# Engineering an antibody Fv against a DUF3795 protein

The target was a DUF3795 domain-containing protein from Bacillota.

Target sequence: MKFYAEKDLALCGLACVLCSHEDCSGCKERGCKEGSNCSVYQCATGKGFDGCYQCDEFPCEEKMLQGIRNRAFNRYAKEHGKQALLDRLRDNFEQGIKYHKLDSLKGDYDMIDTENQVIQLIQFGKRNPYVR

Starting Fv, numbered sequentially along each chain: VH: EVQLQESGPSLVKPSQTLSLTCSVTGDSIKNGLWSWIRKFPGNKLEYMGYIIIDDITAYHPSLKSRISITRDTSKNQHYLQLSSVTTEDTATYYCANEQTGYWGEGTLVTVSA VL: DIVLTQSPATLSVTPGDSVSLSCRASQSVGRALHWYQQKSHESPRLLIKYATRLESGIPSRFSGSGSGTDFTLSINSVETEDFGMYFCQQSSGDISTFGGGTKLEIK

Predicted structure:
Amino acid sequence: MKFYAEKDLALCGLACVLCSHEDCSGCKERGCKEGSNCSVYQCATGKGFDGCYQCDEFPCEEKMLQGIRNRAFNRYAKEHGKQALLDRLRDNFEQGIKYHKLDSLKGDYDMIDTENQVIQLIQFGKRNPYVR
Amino acid sequence: EVQLQESGPSLVKPSQTLSLTCSVTGDSIKNGLWSWIRKFPGNKLEYMGYIIIDDITAYHPSLKSRISITRDTSKNQHYLQLSSVTTEDTATYYCANEQTGYWGEGTLVTVSA
Amino acid sequence: DIVLTQSPATLSVTPGDSVSLSCRASQSVGRALHWYQQKSHESPRLLIKYATRLESGIPSRFSGSGSGTDFTLSINSVETEDFGMYFCQQSSGDISTFGGGTKLEIK
């Protein structure tokens, strides 16, 4: 696993920067299999957003925005800016926090019960008070 | 433009408690990781400890019996207390958020009879 | 404690020279090694985090390399504003430690 800064955050909040699919160029470069068929992609690009966190209707009823991880990532980006989120994800990666575990599209951010606890994992990394 | 500023006495007598305040402007301390670091004469740096959310702290093992780091979110300040000081505690004391790389200007504290 | 040993203690150079500063850890810290510059009467300034990541606003003549126990800060073509103290810091443990520093001074 590596951190790929050029892949950015997906419009829905998936961390393409940490995706285990290394052949994918990221959502914003239309490199994922679902590409332009994704309703979130079509909505956000149609409104000229860099991500769903910029939308006044966030969090909306789109399926990709119902998961705790994506909602937390978007909340963090809305409050602190997208670059601040990406910087925290990069530091957390360097600390051994896994976005995707081996053979999974789930990882340490998915083992958590609430958005607030995901926010604390983003913020504090290995020093977080709630997740081991 | 987050700014940190240390304040407190510049001279403390041996056996007394050293008390310093870090005032933070430009951001709330509620969700931050706030550290104290000191620099001894001769340029040796020592990480003293930190405080985070819910007042959870961690301290350098050599200081654990003498150190307390606390915060007051209503004043946007965090504090260092170091008890039973000796001349070996003479140093420049910094507060910092090392995740962001923002350090205060530092305050020299001299421990002398 | 994880001990960080910086060498040399002092490095005397002429502006325009290229230099390398060493930091060695007593046990592996992975990539959790950071470099600071401190000039006289100033606060430490973060240059590089996680061995190789140049901080925003830091000139590209600064670079970092290494992992595990051996780390290097490189300055390509030293400028007059670069003279001062350089510290490494590890964050692998719960409590960080710092190296003893390298003084970069004009020859």

All structures and effects on binding described here came from computation, not from experiment.

## Mutant 1: VH L33E

VH L33E was predicted to impair binding severely relative to the starting Fv, the first template. VH Leu33, in CDR-H1, had packed against target Phe124 and Arg127, whereas the mutant could not be placed reliably on the target. Although glutamate can pair with arginine, a charge beside the phenylalanine ring may have been too costly to bury. The substitution was discarded.

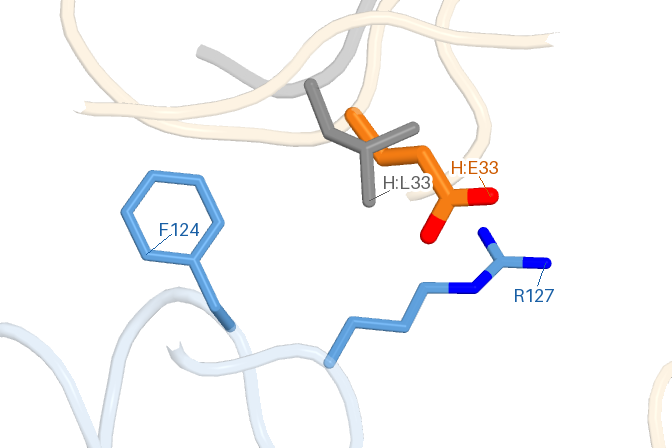
VH L33E laid onto the template's pose, with the old side chain in gray, the new one in orange, and target Phe124 and Arg127 in blue. Throughout, dashed lines are the polar contacts of just the one model drawn; only those that persist from model to model count as bonds in the text.

## Mutant 2: VH L33V

Predicted binding was improved by VH L33V. The shorter valine still lay against target Arg127 but no longer reached target Phe124. Elsewhere, VH Ile56 gained packing with target Tyr130, and VL Arg31 lost packing with target Glu94. A compact nonpolar residue may have let the neighboring loops settle more favorably. This mutant became the template.

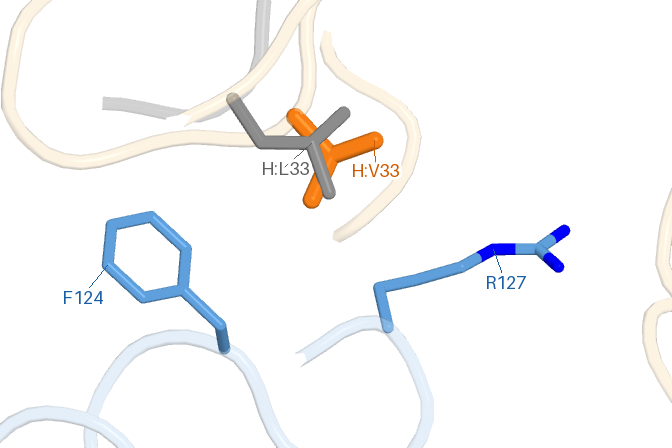
VH L33V beside target Phe124 and Arg127.

## Mutant 3: VH Y50D + VL R53K + VL S91N

The combination VH Y50D + VL R53K + VL S91N was predicted to be highly damaging. In the template, VH Tyr50 rested against target Arg127, VL Arg53 packed against target Arg90 and formed a salt bridge with target Asp91, and the VL Ser91 backbone hydrogen-bonded to target Lys126. No dependable model of the mutant complex emerged. Removing the aromatic ring was a plausible cause, but the effects could not be separated. The template was retained.

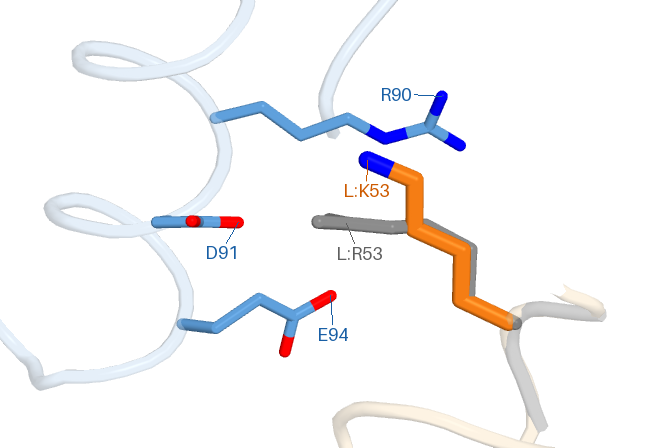
VL R53K superimposed on the template's pose, with target Arg90, Asp91 and Glu94.

## Mutant 4: VH D54S + VL R53Y + VL S91Q

With VH D54S + VL R53Y + VL S91Q, predicted binding was greatly reduced, and the template stood. VH Asp54 had hydrogen-bonded to target Tyr130, which serine might not reach. Tyrosine could not reproduce the salt bridge from VL Arg53 to target Asp91, and glutamine added bulk where VL Ser91 had met target Lys126. These remained possible explanations only, since the mutant's binding mode was uncertain.

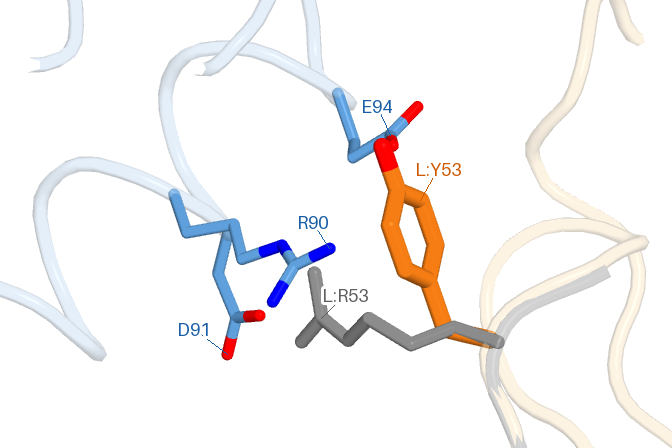
VL R53Y overlaid on the template's pose, near target Arg90, Asp91 and Glu94.

## Mutant 5: VH Y50I

On its own, VH Y50I was predicted to impair binding strongly and was rejected. It removed the CDR-H2 tyrosine that lay against target Arg127, and no trustworthy new contacts could be assigned. Hydrophobicity alone appeared insufficient here: an aromatic ring offers arginine a flat face and possible cation–π attraction, which isoleucine cannot supply.

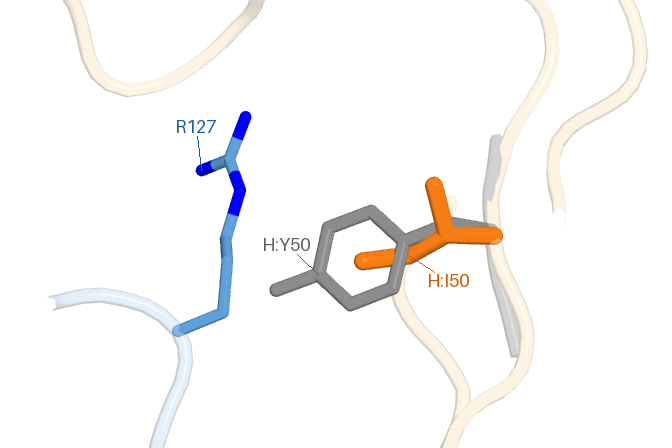
VH Y50I placed in the template's pose, next to target Arg127.

## Mutant 6: VH I53F + VH I56L + VL Y50T

Predicted binding was sharply reduced by VH I53F + VH I56L + VL Y50T. VH Ile53 had packed against target Gln120, Phe124 and Pro129, and VH Ile56 against target Pro129 and Tyr130. VL Tyr50 had covered target Asp91, Glu94 and Gln95, hydrogen-bonding to the last. The mutant found no convincing orientation, perhaps because both patches were reshaped at once. None of its substitutions was kept.

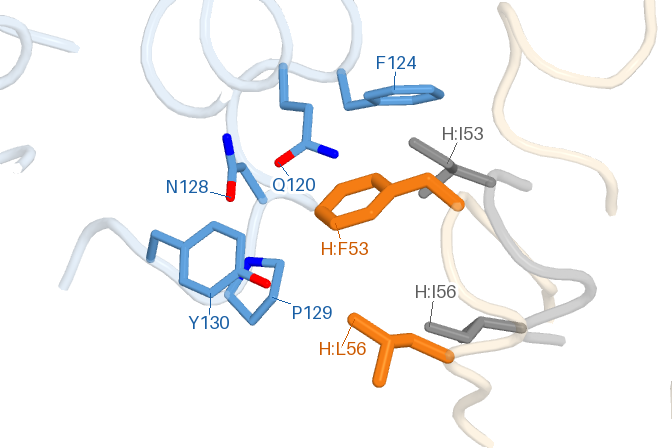
VH I53F + VH I56L with target Gln120, Phe124, Asn128, Pro129 and Tyr130.

## Mutant 7: VH N31Y + VL S92D + VL D94E

Together, VH N31Y + VL S92D + VL D94E were predicted to be very damaging, so the template was kept. The original residues had used their backbones to hydrogen-bond to target Gln123, Lys126 and Arg127, respectively. Such bonds can survive a substitution, but new bulk or charge may shift the loop that presents them. Without a reliable mutant complex, the cause was unresolved.

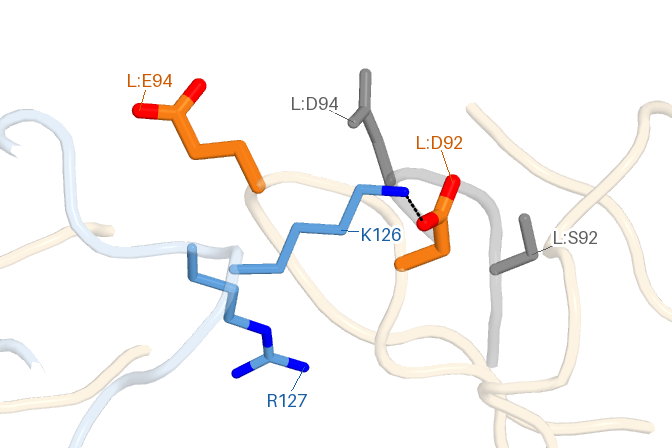
VL S92D + VL D94E alongside target Lys126 and Arg127.

## Mutant 8: VH I52V + VH A58G + VL V29I

VH I52V + VH A58G + VL V29I was predicted to be advantageous. VH Ile52 had packed against target Phe124 and Arg127, and valine kept only the phenylalanine contact. Neither VH position 58 nor VL position 29 touched the target consistently, before or after. New hydrogen bonds joined framework VH Tyr47 to target Arg127 and the VL Gly93 backbone to target Lys126, while VH Ile56 lost its packing with target Tyr130.

Trimming CDR-H2 may have made room for target Arg127 to settle differently, although no single substitution could be credited. All three were carried forward as the new template.

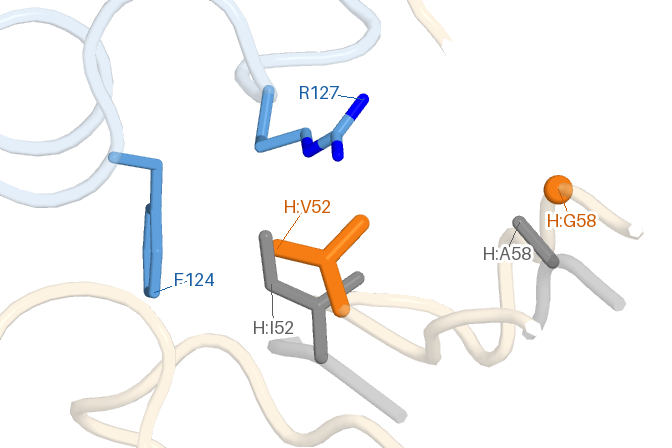
VH I52V + VH A58G with target Phe124 and Arg127.

## Mutant 9: VH V52L + VH Q99K + VL G93P

For VH V52L + VH Q99K + VL G93P, predicted binding was greatly reduced. Leucine enlarged the residue facing target Phe124, and lysine replaced a glutamine that had hydrogen-bonded to the backbone of target Gln123. Proline restricted the backbone where VL Gly93 had bonded to target Lys126. Any of these could have disturbed the fit, but the modelled complex was too uncertain to show which. The mutant was dropped.

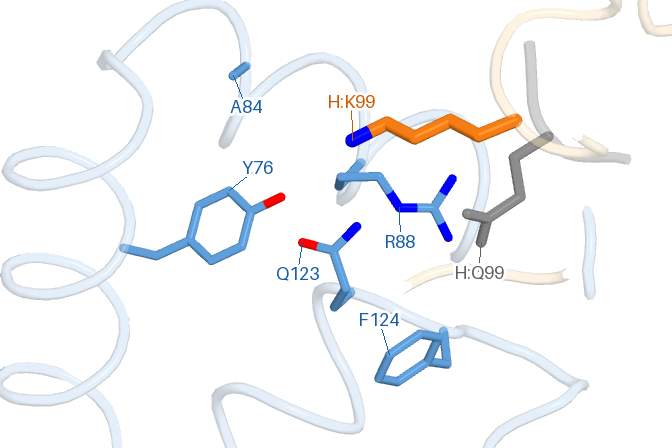
VH Q99K laid onto the template's pose, among target Tyr76, Ala84, Arg88, Gln123 and Phe124.

## Mutant 10: VL R31M + VL Y50S + VL D94S

VL R31M + VL Y50S + VL D94S was predicted to impair binding. VL Arg31 had packed against target Glu94 and formed a salt bridge with it, whereas methionine made no lasting contact. VL Ser50 touched and hydrogen-bonded to target Glu94 but lacked the tyrosine's contacts with target Asp91 and Gln95. VL Ser94 kept the backbone hydrogen bond to target Arg127 but lost the aspartate's salt bridge to it. A new salt bridge from VL Arg53 to target Glu94 apparently did not compensate, and the template was retained.

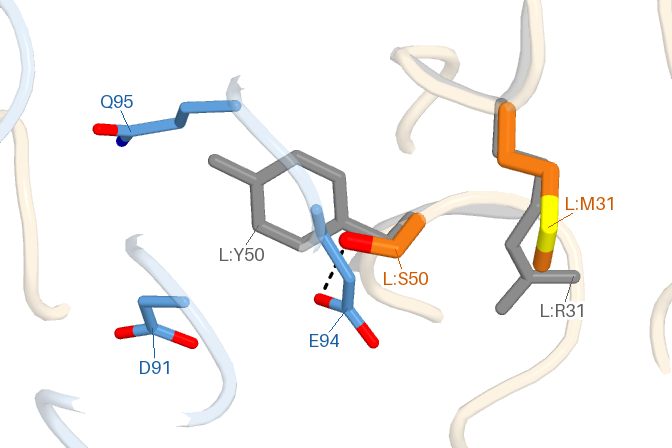
VL Y50S + VL R31M with target Asp91, Glu94 and Gln95.

## Mutant 11: VH E98V

The single substitution VH E98V was predicted to be severely damaging and was not adopted. VH Glu98, in CDR-H3, had formed a salt bridge with target Arg127. With uncharged valine there, the Fv had no well-defined position on the target, suggesting that this charge pair anchored the interface.

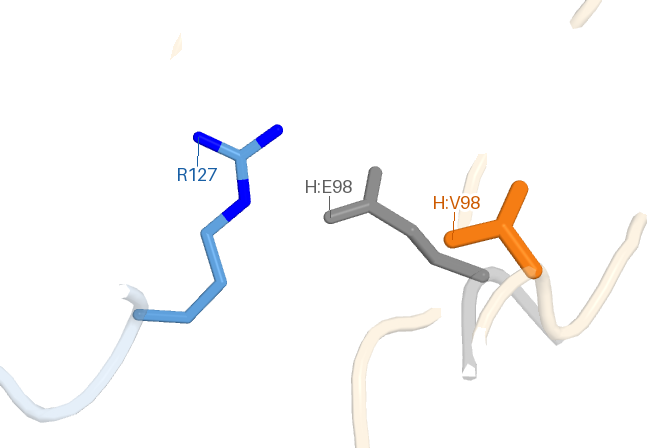
VH E98V superimposed on the template's pose, beside target Arg127.

## Mutant 12: VL R31Y

Predicted binding was reduced by VL R31Y. The CDR-L1 arginine had supplied both packing and a salt bridge to target Glu94, which tyrosine only grazed. As in mutant 10, a neutral replacement seemed a poor match for this acidic residue. The template kept its arginine.

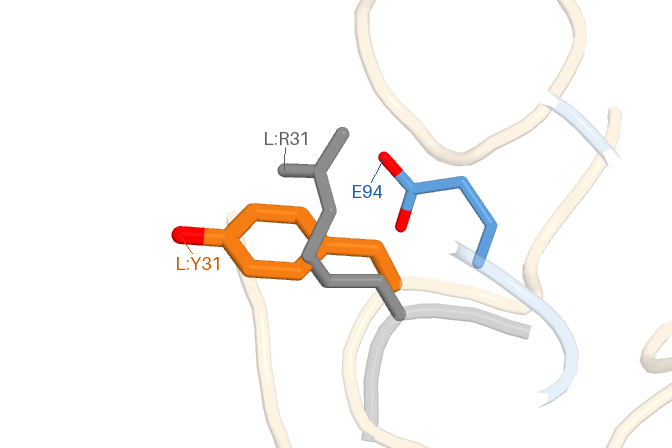
VL R31Y near target Glu94.

## Mutant 13: VH N31S + VH I56V + VL S92D

VH N31S + VH I56V + VL S92D was predicted to impair binding greatly and was set aside. The VH Asn31 backbone had bonded to target Gln123, VH Ile56 had packed against target Pro129, and VL Ser92 had only brushed target Lys126. These contacts did not explain so large an effect, and the mutant's own could not be established. Mutant 7 also contained VL S92D, which made it suspect, but it was never tested alone.

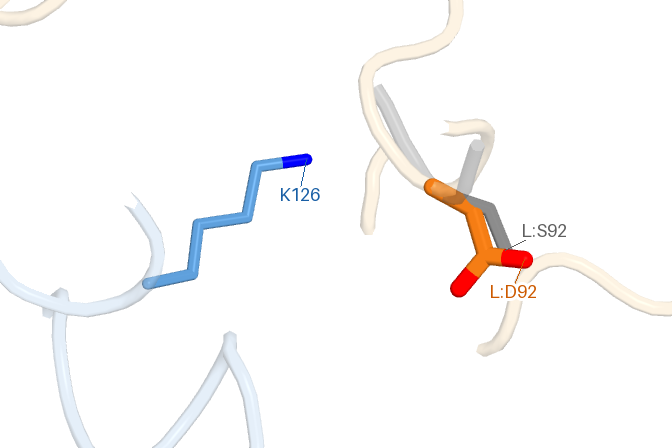
VL S92D overlaid on the template's pose, next to target Lys126.

## Mutant 14: VL D94E

VL D94E left predicted binding essentially unchanged. Glutamate preserved the CDR-L3 backbone hydrogen bond to target Arg127 but not the salt bridge, which therefore appeared dispensable. This suggested that the other substitutions mattered more in mutants 7 and 10, although mutant 7 had an earlier template. Though predicted to be tolerated, the substitution was not carried forward.

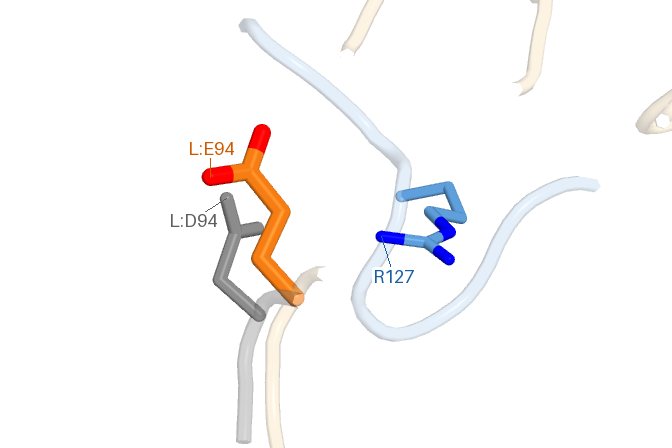
VL D94E beside target Arg127.

## Mutant 15: VH N31Q + VL Y50N + VL R53W

With VH N31Q + VL Y50N + VL R53W, predicted binding was drastically reduced, and the template stood. CDR-L2 lost both the ring that had covered target Asp91 and Glu94 and the charge that had paired with target Asp91. VH Asn31 had contributed a backbone bond to target Gln123. The mutant could not be positioned with confidence, so disruption of the CDR-L2 contacts was only a plausible explanation.

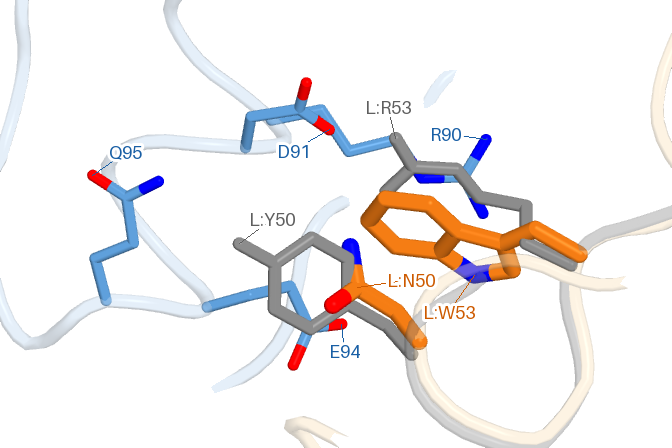
VL Y50N + VL R53W placed in the template's pose, with target Arg90, Asp91, Glu94 and Gln95.

## Mutant 16: VH G32L + VL S91R + VL G93V

The set VH G32L + VL S91R + VL G93V was predicted to be highly damaging. VH Gly32 had lightly touched target Phe124, and the backbones of VL Ser91 and Gly93 had hydrogen-bonded to target Lys126. No credible complex was obtained. Larger side chains may have crowded these close approaches, and arginine may have repelled the target lysine. The substitutions were discarded.

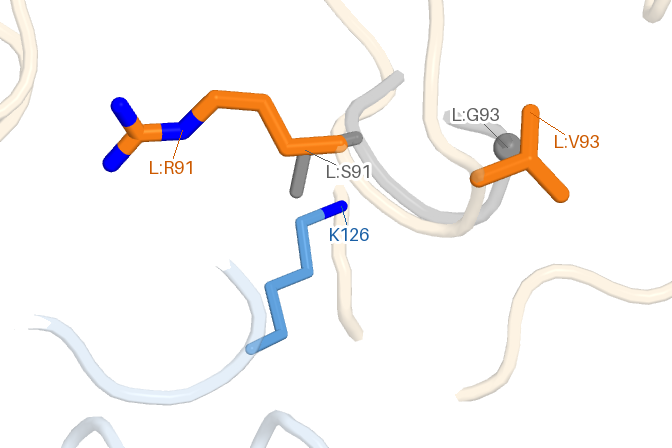
VL S91R + VL G93V laid onto the template's pose, near target Lys126.

## The final design and the target's preferences

The best design was mutant 8, which carried VH L33V + VH I52V + VH A58G + VL V29I. Its predicted binding was greatly improved over the starting Fv, and its interface was modelled with moderate confidence.

Final Fv: VH: EVQLQESGPSLVKPSQTLSLTCSVTGDSIKNGVWSWIRKFPGNKLEYMGYIVIDDITGYHPSLKSRISITRDTSKNQHYLQLSSVTTEDTATYYCANEQTGYWGEGTLVTVSA VL: DIVLTQSPATLSVTPGDSVSLSCRASQSIGRALHWYQQKSHESPRLLIKYATRLESGIPSRFSGSGSGTDFTLSINSVETEDFGMYFCQQSSGDISTFGGGTKLEIK

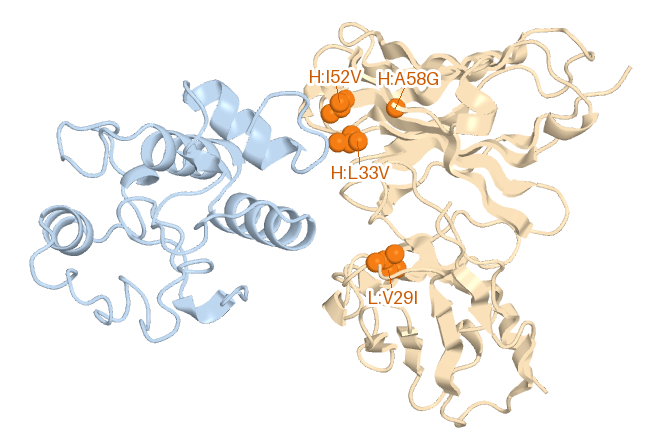
The whole final complex, with the target in pale blue, the Fv in pale orange and the side chains that differ from the start as orange spheres.

The predictions favored an Fv that surrounded target Arg127 with an acidic residue at VH 98, an aromatic ring at VH 50 and a small nonpolar side chain at VH 33. Single substitutions supported each of these preferences, as well as a positive charge at VL 31 opposite target Glu94. At VL 94, aspartate and glutamate served about equally.

Less directly, the contacts and combined substitutions favored aliphatic residues at VH 52, 53 and 56 against target Phe124 and Pro129, supported by hydrogen bonds from VH Tyr47, Asp54 and Gln99. The helical surface bearing target Asp91 and Glu94 was matched by VL Tyr50 and the basic VL Lys49 and Arg53, while small residues at VL 91 and 93 offered their backbones to target Lys126.

The predictions argued against a negative charge at VH 33, removal of the VH Tyr50 ring, loss of the charge at VH 98 or VL 31 and, more tentatively, added bulk at VL 91 to 93. They favored modest changes in the size of nonpolar residues, with the main charge pairs and aromatic contacts preserved.